# Interface mutations in a nanobody against a thioredoxin domain-containing protein

Target, a thioredoxin domain-containing protein: MSRIVELSAPQFARFVAKGSSVVLFSASWCKPCKEMKPVFVDLEAKLHALAVFGKIDIAVSPTIAQMYGIRTVPSLAVFHEGRLLKVFAGSKSVSALKKAIVTELEDAS

Starting nanobody (VHH): QVQLQESGGGLVQAGGSLRLSCAASGRMFSILFMGWYRQAPGKEREFVATIIYGGSTYYADSVKGRFTISRDNAKNTVYLQMNSLKPEDTAVYYCAATNRVQVTDDLEDVEYDKWGQGTQVTVSS

Predicted starting complex, target first:
């Protein structure tokens, strides 16, 4: 069902370079991140036609968080054509995130 | 379009301090990298400092310990606090920004696609 890619540091730049993508920054020690897992799965199911979805565990890949400065978890970042559009920090509902992501991607087109 | 405007430059005695500001305006996207560069008369533009979205920083060796870069993401503003200024710090200081993702081990190699007009810093001996 899920097409969510578990990203390593070498994969990240290529993953976001073309088209639209949504990346979840999480960590295994992060209690609120567990609540975001089903939200992120549901978002992918609803938006897979618009963007590719990936996730990064900053406990496993701390270099990515350091390089791009996304240290607050959970955070959801939206990209288009290799450019960061928006970061949504903290837990949010599926409906709020879906609306916000669609808006960001439409504005980028 | 993002537009960058520097402020806070001026004339200061050696040993003194200045704080530069750079405000981003226009269409507001999250800005991934912000930085400061400087150009002295007759010299190439050189790297001073970079700060990324989450606050990690990198400095040129010539300014480490004297300069501090910071940013306010809510205001899309980057600052450069310059202490213990020396005559060799005299230059036009340029703010730079980009939201382009780049794979680099060295934050001074970030490529910026938006630049400010520059602000003059003059340090008298």
């Amino acid at each position: 069902m899920s097409r969510i890619v578990e990203l390593s540091a070498p994969q990240f730049a290529r993953f976001v370079a073309k088209g639209s993508s949504v990346v979840l920054f999480s960590a295994s020690w992060c209690k609120p991140c567990k609540e975001m897992k089903p939200v992120f799965v549901d978002l992918e199911a609803k938006l897979h036609a618009l963007a590719v979805f990936g996730k990064i565990d900053i406990a496993v890949s701390p270099t990515i968080a350091q390089m791009y400065g996304i240290r607050t978890v959970p955070s959801l970042a939206v990209f288009h054509e290799g450019r960061l559009l928006k970061v949504f920090a903290g837990s949010k509902s599926v409906s709020a995130l879906k609306k916000a992501i669609v808006t960001e991607l439409e504005d980028a087109s | 379009q993002v537009q960058l405007q520097e402020s806070g430059g001026g004339l200061v005695q050696a040993g003194g301090s200045l704080r530069l500001s750079c405000a981003a305006s226009g269409r507001m996207f999250s800005i991934l990298f912000m930085g400061w560069y400087r150009q002295a008369p007759g010299k190439e533009r050189e790297f001073v400092a970079t700060i990324i979205y989450g606050g990690s920083t990198y400095y040129a060796d010539s300014v480490k310990g004297r300069f501090t870069i910071s940013r306010d993401n809510a205001k899309n503003t980057v600052y450069l606090q310059m202490n213990s200024l020396k005559p060799e710090d005299t230059a036009v200081y340029y703010c730079a920004a980009t939201n382009r993702v780049q794979v680099t081990d060295d934050l001074e190699d970030v490529e910026y696609d938006k630049w400010g007009q520059g602000t003059q810093v003059t340090v008298s001996s």

The site combined target helix residues, including V16, M67 and Y68, with strand residues F79 and R83 to V87. In the starting binder, CDR1 lay against target Y68 and L84, CDR2 met M67 to G69, and CDR3 reached V16, F79 and R83. Numbering is sequential along each chain, without an antibody scheme. Every structure and binding outcome here came from computation, not experiment.

## Trial 1: S30Y

Scoring S30Y suggested much poorer binding than the start. Binder S30 in CDR1 had rested on target L84 and shared a backbone hydrogen bond with L85. Tyrosine added a large ring beside this strand, but the variant could not be placed reliably, leaving the cause unresolved.

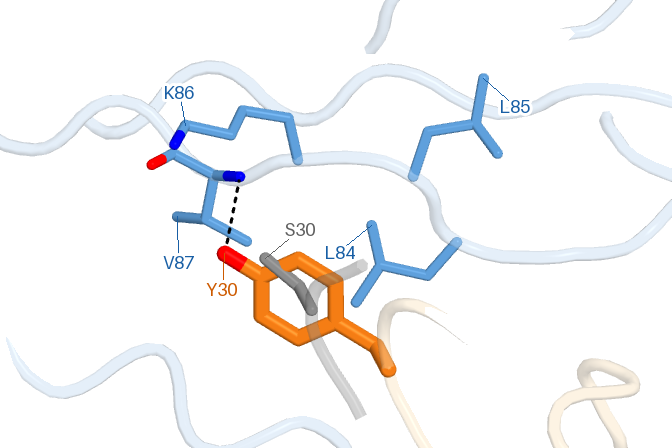
S30Y near target L84 to V87, with the old side chain gray, the new one orange and target residues blue. Only one of the repeated predictions is pictured each time, with dashes for its possible hydrogen bonds; a bond that most other predictions lack is treated as absent in the text.

## Trial 2: I52S

The I52S variant was predicted to bind far better. In CDR2, I52 had packed against target M67, Y68 and G69, whereas serine kept the M67 contact and hydrogen-bonded to its backbone. Binder G54 switched its backbone bond from target G69 to M67, and binder F29 and F33 gained packing on target R83 and M67, respectively.

The smaller, polar side chain probably let the loop settle against the helix end, outweighing the lost contact of binder Y53 with target V87 and the lost hydrogen bond from binder N99 to target R83. I52S was carried forward.

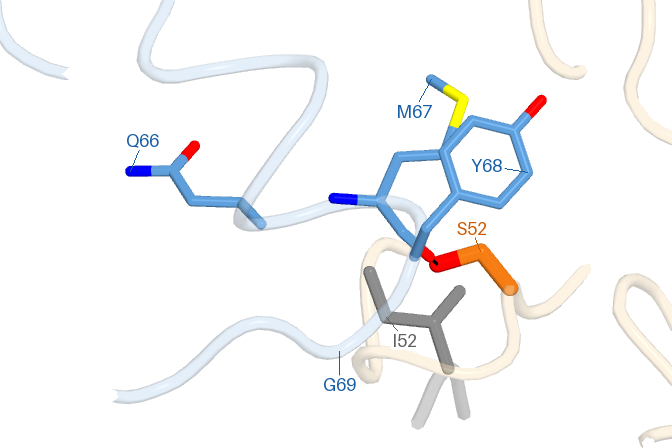
I52S beside target Q66, M67, Y68 and G69.

## Trial 3: L32M/R100W/V101F

When modeled, L32M/R100W/V101F appeared to impair binding severely. Binder L32 had bridged target Y68 and L84, binder R100 had bonded to the target E81 backbone, and binder V101 had occupied a hydrophobic patch formed by target F12, A13, V16, Y68 and F79. No dependable complex emerged. The aromatic replacements may have crowded CDR3, although no mutation was isolated.

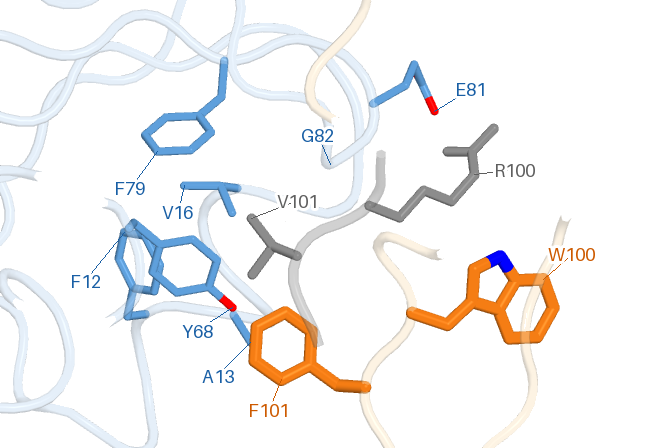
V101F and R100W laid onto the earlier pose, near target F12, V16, F79 and E81.

## Trial 4: F33Y

F33Y was expected to make the binder far less potent than the running best. Binder F33 in CDR1 had lain against target M67 and Y68. Tyrosine added only a hydroxyl, yet the binding mode became uncertain, a change the earlier contacts did not explain.

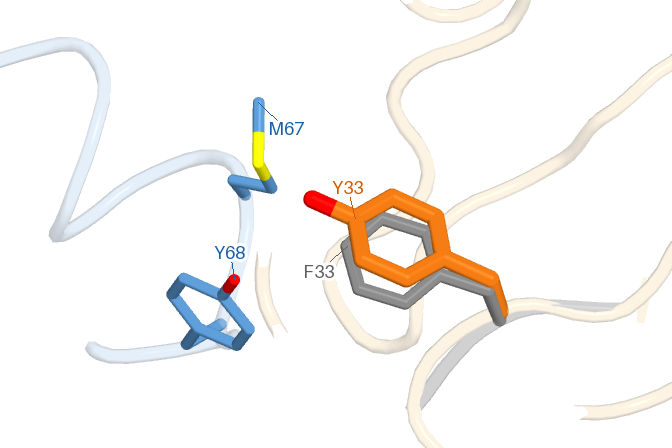
F33Y overlaid on the earlier pose beside target M67 and Y68.

## Trial 5: G54R/N99Y/V101L

Scoring G54R/N99Y/V101L pointed to much weaker binding. Binder G54 had bonded to the target M67 backbone, N99 had leaned on target R83, and V101 had sat in the hydrophobic patch. All three replacements were larger, so crowding was plausible, but no trustworthy structure showed where.

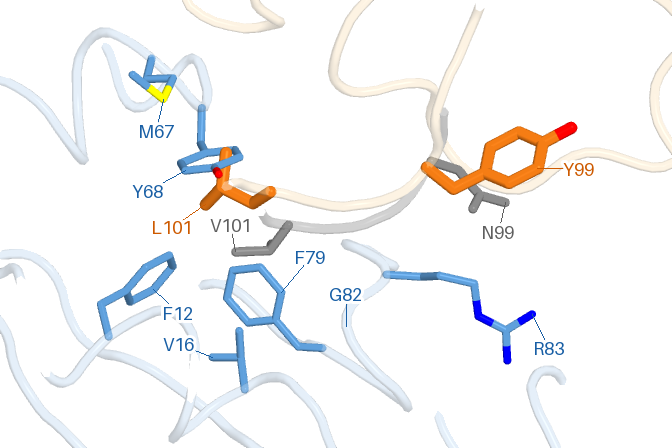
V101L and N99Y on the earlier pose, near target V16, Y68, F79 and R83.

## Trial 6: L32I/V101I

For the L32I/V101I variant, the prediction was far worse binding. Binder L32 and V101 had both touched target Y68. The mutations preserved hydrophobicity while moving a branch at position 32 and adding a carbon at 101. Shape may therefore have mattered, though the unsettled model implicated neither position individually.

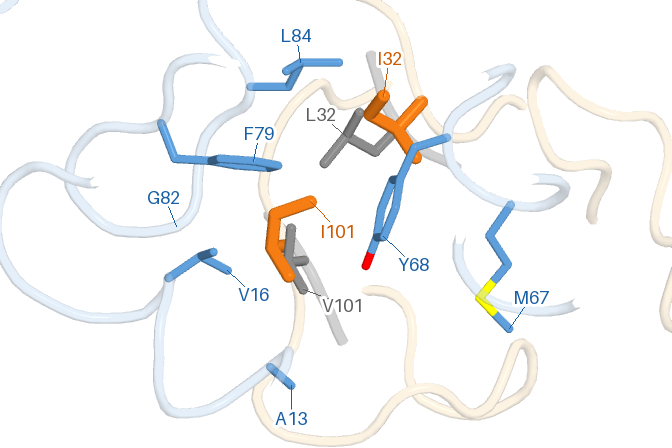
V101I and L32I among target V16, Y68, F79 and L84.

## Trial 7: F29N

F29N, as modeled, appeared to weaken binding sharply. The ring of binder F29 in CDR1 had covered target R83 and L85, and the variant lacked a well-defined placement. A small, polar amide presumably could not replace aromatic packing on leucine and the aliphatic stem of arginine.

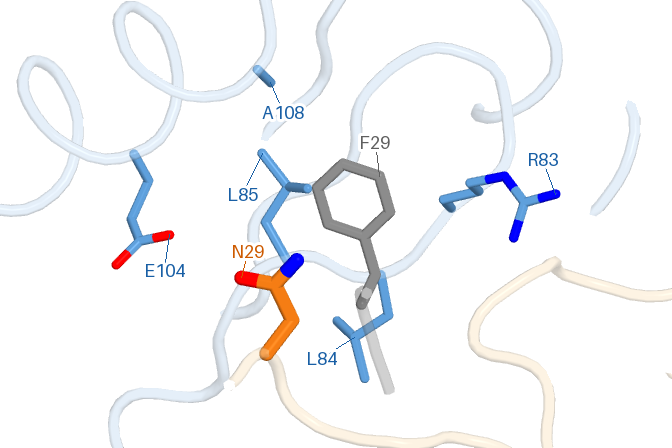
F29N near target R83, L84 and L85.

## Trial 8: F29V/G54W/N99Y

Relative to the running best, F29V/G54W/N99Y was predicted to leave the binder much less potent. It removed the ring lying on target R83 and L85, put tryptophan where glycine had approached target M67, and enlarged another neighbor of R83. Lost packing or added bulk could each have contributed, but the geometry was too uncertain to tell.

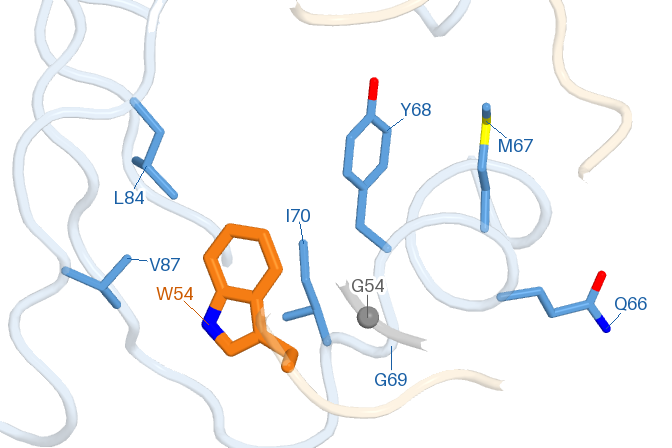
G54W near target Q66 to I70, L84 and V87.

## Trial 9: S30E/S52G

Scoring S30E/S52G suggested far poorer binding. Binder S30 had only grazed target L84, while S52 had hydrogen-bonded to the target M67 backbone. No reliable complex was obtained. Losing the S52 hydroxyl may have been costly, as may placing a charge beside the nonpolar target L84.

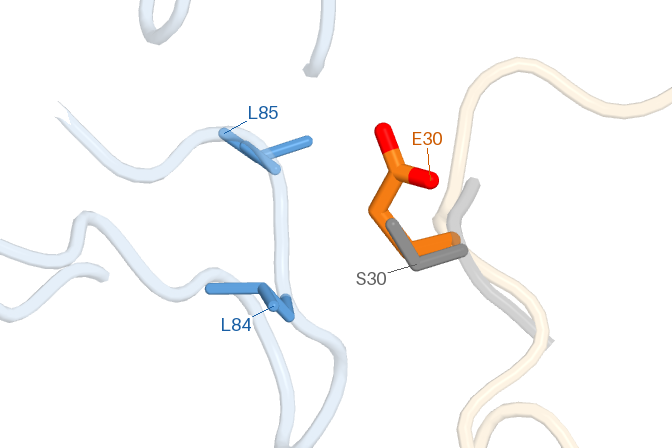
S30E beside target L84 and L85.

## Trial 10: F33P/E108R

The F33P/E108R variant was computed to bind much worse, with no settled orientation. Proline removed the aromatic contact with target M67 and Y68 and restricted the CDR1 backbone. Binder E108 in CDR3 had made no consistent target contact, so F33P seemed the likelier cause, although the charge reversal could not be excluded.

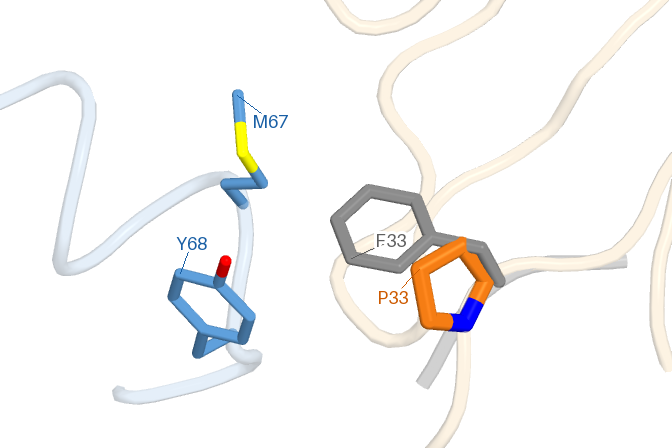
F33P superimposed on the earlier pose at target M67 and Y68.

## Trial 11: S30I/F33Y/N99T

In the model, S30I/F33Y/N99T appeared to impair binding. Binder I30 packed on target L84 and L85 and formed a backbone bond with L84, while T99 hydrogen-bonded to target R83. Binder Y53 and D105 also gained contacts with target Y68 and T63, respectively.

However, binder Y33 kept target M67 without Y68, binder S52 and R100 lost their bonds to the target backbone, and V101 left target F12. These losses apparently outweighed the gains.

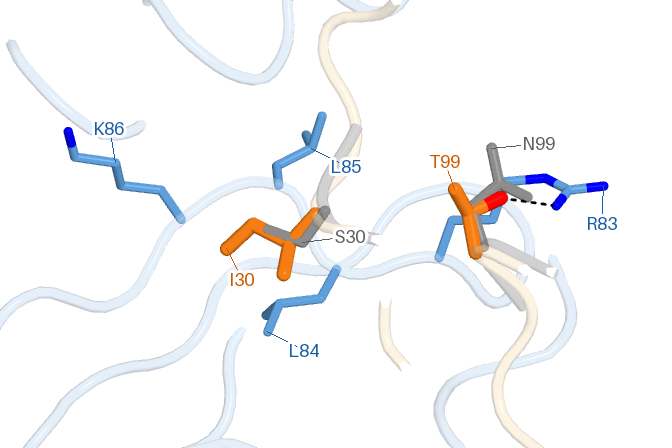
N99T and S30I along target R83 to K86.

## Trial 12: L32I/N99S

L32I/N99S was expected to reduce potency greatly against the running best. It reshaped the side chain spanning target Y68 and L84 and shortened the one resting on target R83. As in trial 6, which shared L32I, no credible complex resulted, hinting at a preference for leucine without establishing it.

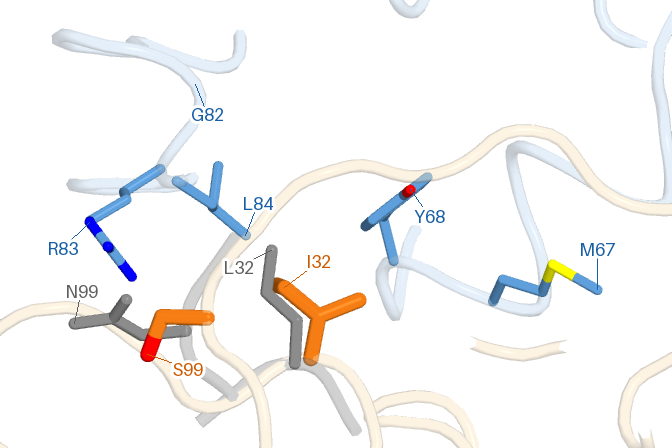
L32I and N99S near target Y68, R83 and L84.

## Trial 13: L32V/V101I/L107V

Scoring L32V/V101I/L107V indicated much poorer binding. Valine shortened binder L32 and also L107, a CDR3 residue that had brushed target M67, while isoleucine enlarged position 101 at the hydrophobic patch. Reduced reach toward target Y68 and L84 was one possible cause, but the new contacts could not be determined.

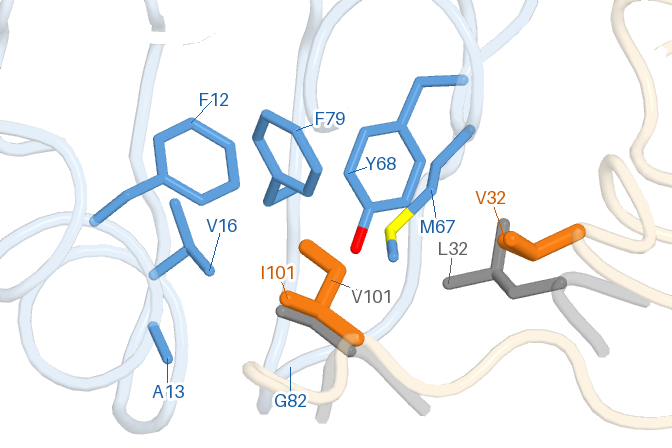
V101I and L32V near target F12, V16, Y68 and F79.

## Trial 14: D113E

The D113E variant was predicted to bind about as well as the running best. Binder D113 in CDR3 had formed a salt bridge with target R83 at the start, but after I52S neither aspartate nor the longer glutamate held a steady contact. The mutation was not retained.

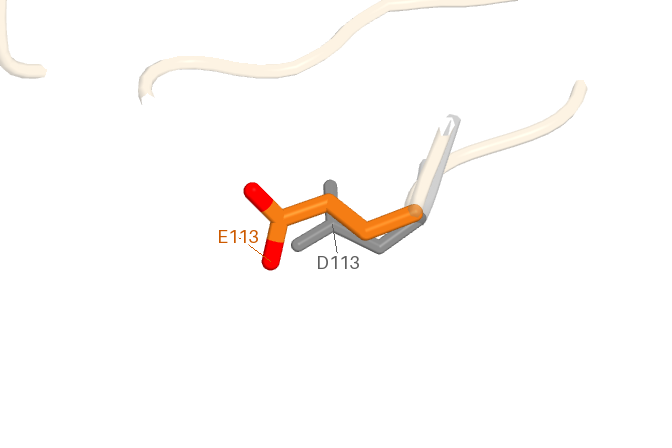
D113E, with no target residue close enough to be drawn.

## Trial 15: S30I/F33P/R100F

When modeled, S30I/F33P/R100F appeared to impair binding heavily. Phenylalanine removed a positive charge near target R83, but also the side chain that had bonded to the target E81 backbone. Isoleucine added bulk near target L84, and proline again displaced the ring on target M67 and Y68. Without a dependable structure, these effects could not be separated.

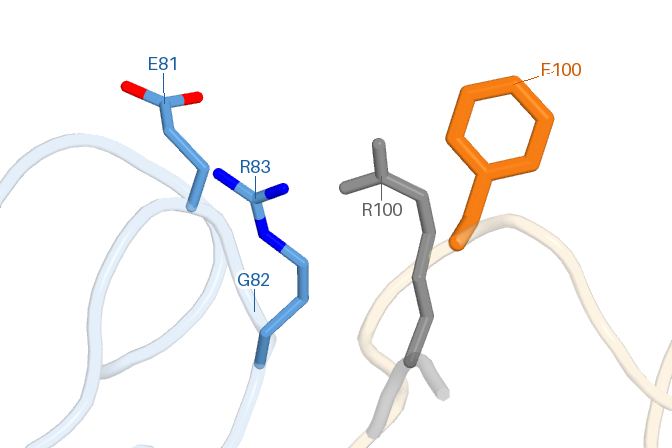
R100F laid onto the earlier pose beside target E81, G82 and R83.

## Trial 16: F29S/F33Y/Y53R

F29S/F33Y/Y53R was predicted to make the binder far less potent, and its placement was ambiguous. Binder Y53 in CDR2 had lightly touched target M67, Y68, G69 and L84, mostly nonpolar surroundings for an arginine. Loss of the F29 ring was another plausible cause, and F33Y alone had already fared poorly in this background.

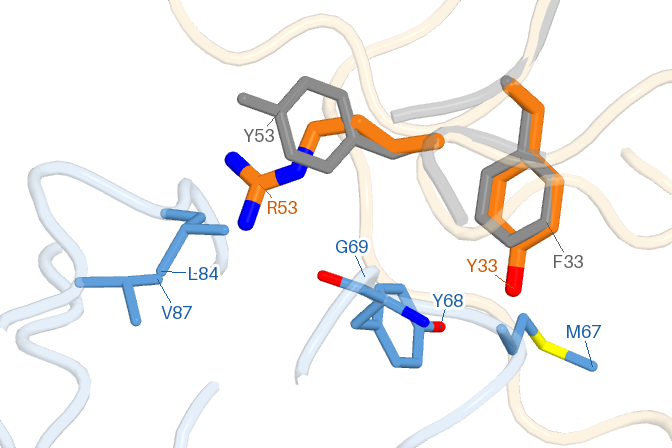
Y53R and F33Y on the earlier pose, near target M67, Y68 and L84.

## Trial 17: Y53W/V101N

Scoring Y53W/V101N suggested much weaker binding, without a clear binding mode. Tryptophan enlarged a lightly engaged CDR2 residue, and asparagine put an amide where valine had met target F12, V16 and F79. Burying a polar group there was probably unfavorable, though it was not tested alone.

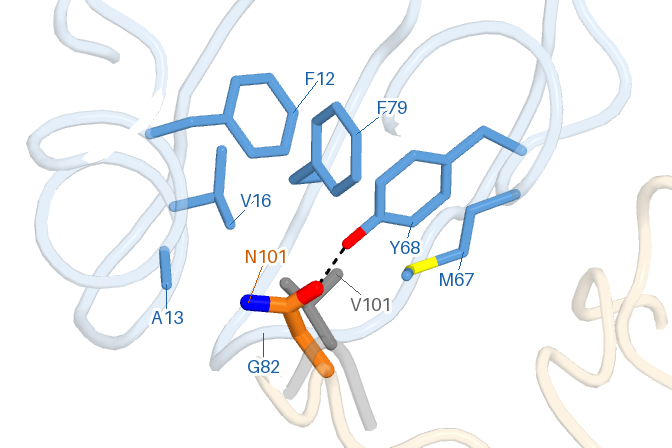
V101N among target F12, A13, V16, Y68 and F79.

## Trial 18: S30Y/F33Y

The S30Y/F33Y variant was predicted to bind better. Where serine had hardly reached target L84, binder Y30 lay along L84 to V87, with hydrogen bonds to the L84 and V87 backbones. Binder Y33 kept its packing on target M67 and Y68 and hydrogen-bonded to Y68. Binder M28 and Y53 gained contacts with target D107 and Y68, respectively, while binder Q102 lost its bond to Y68.

Each mutation alone had been strongly unfavorable, so the tyrosines may have supported a CDR1 arrangement that neither could sustain separately. Both were carried forward with I52S.

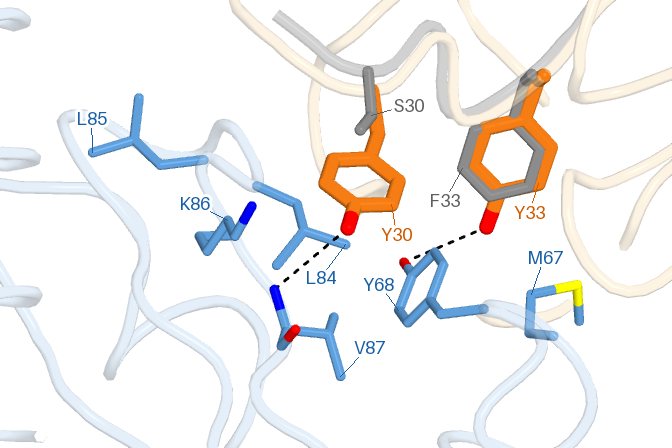
S30Y and F33Y against target M67, Y68 and L84 to V87.

## Trial 19: N99D/V101I/D105L

As modeled, N99D/V101I/D105L appeared to enhance binding. Binder D99 kept its packing on target R83 and added a salt bridge. Binder I101 retained valine's hydrophobic contacts and backbone bond with target G82. Binder L105 packed on target T63 and I64, whereas aspartate had only skimmed T63 and M67. The contact between binder M28 and target D107 was lost.

Charge pairing and added nonpolar packing plausibly explained the gain, although no single mutation could be credited. All three were retained.

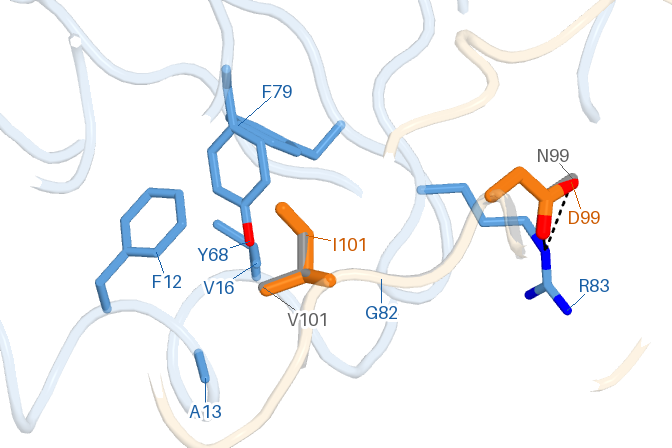
V101I and N99D near target F12, V16, Y68, F79 and R83.

## The best design and the target's preferences

The best design carried S30Y/F33Y/I52S/N99D/V101I/D105L and was predicted to bind far better than the start, with a confidently modeled interface.

Final sequence: QVQLQESGGGLVQAGGSLRLSCAASGRMFYILYMGWYRQAPGKEREFVATISYGGSTYYADSVKGRFTISRDNAKNTVYLQMNSLKPEDTAVYYCAATDRIQVTLDLEDVEYDKWGQGTQVTVSS

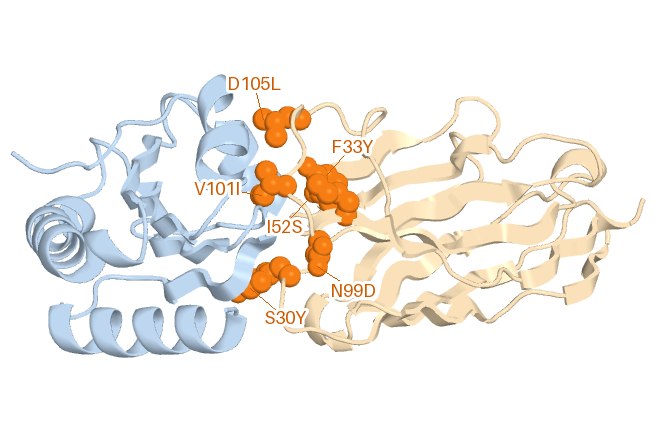
The final complex, with the target pale blue, the binder pale orange and side chains differing from the start as orange spheres.

The predictions favored a small hydrogen-bonding residue at binder position 52, with G54 nearby, to engage the target M67 backbone. In CDR1, they favored F29 on target R83 and L85, L32 between target Y68 and L84, and tyrosines at 30 and 33 as a pair. In CDR3, the preferred combination placed valine or isoleucine at 101 in the hydrophobic patch, an acid at 99 opposite target R83, and leucine at 105 against target T63 and I64.

The predictions disfavored a polar replacement for binder F29 and either CDR1 tyrosine without its partner. Variants that replaced L32, put proline at 33, enlarged G54, or made position 101 aromatic or polar also fared poorly, although those changes were assessed only alongside other mutations.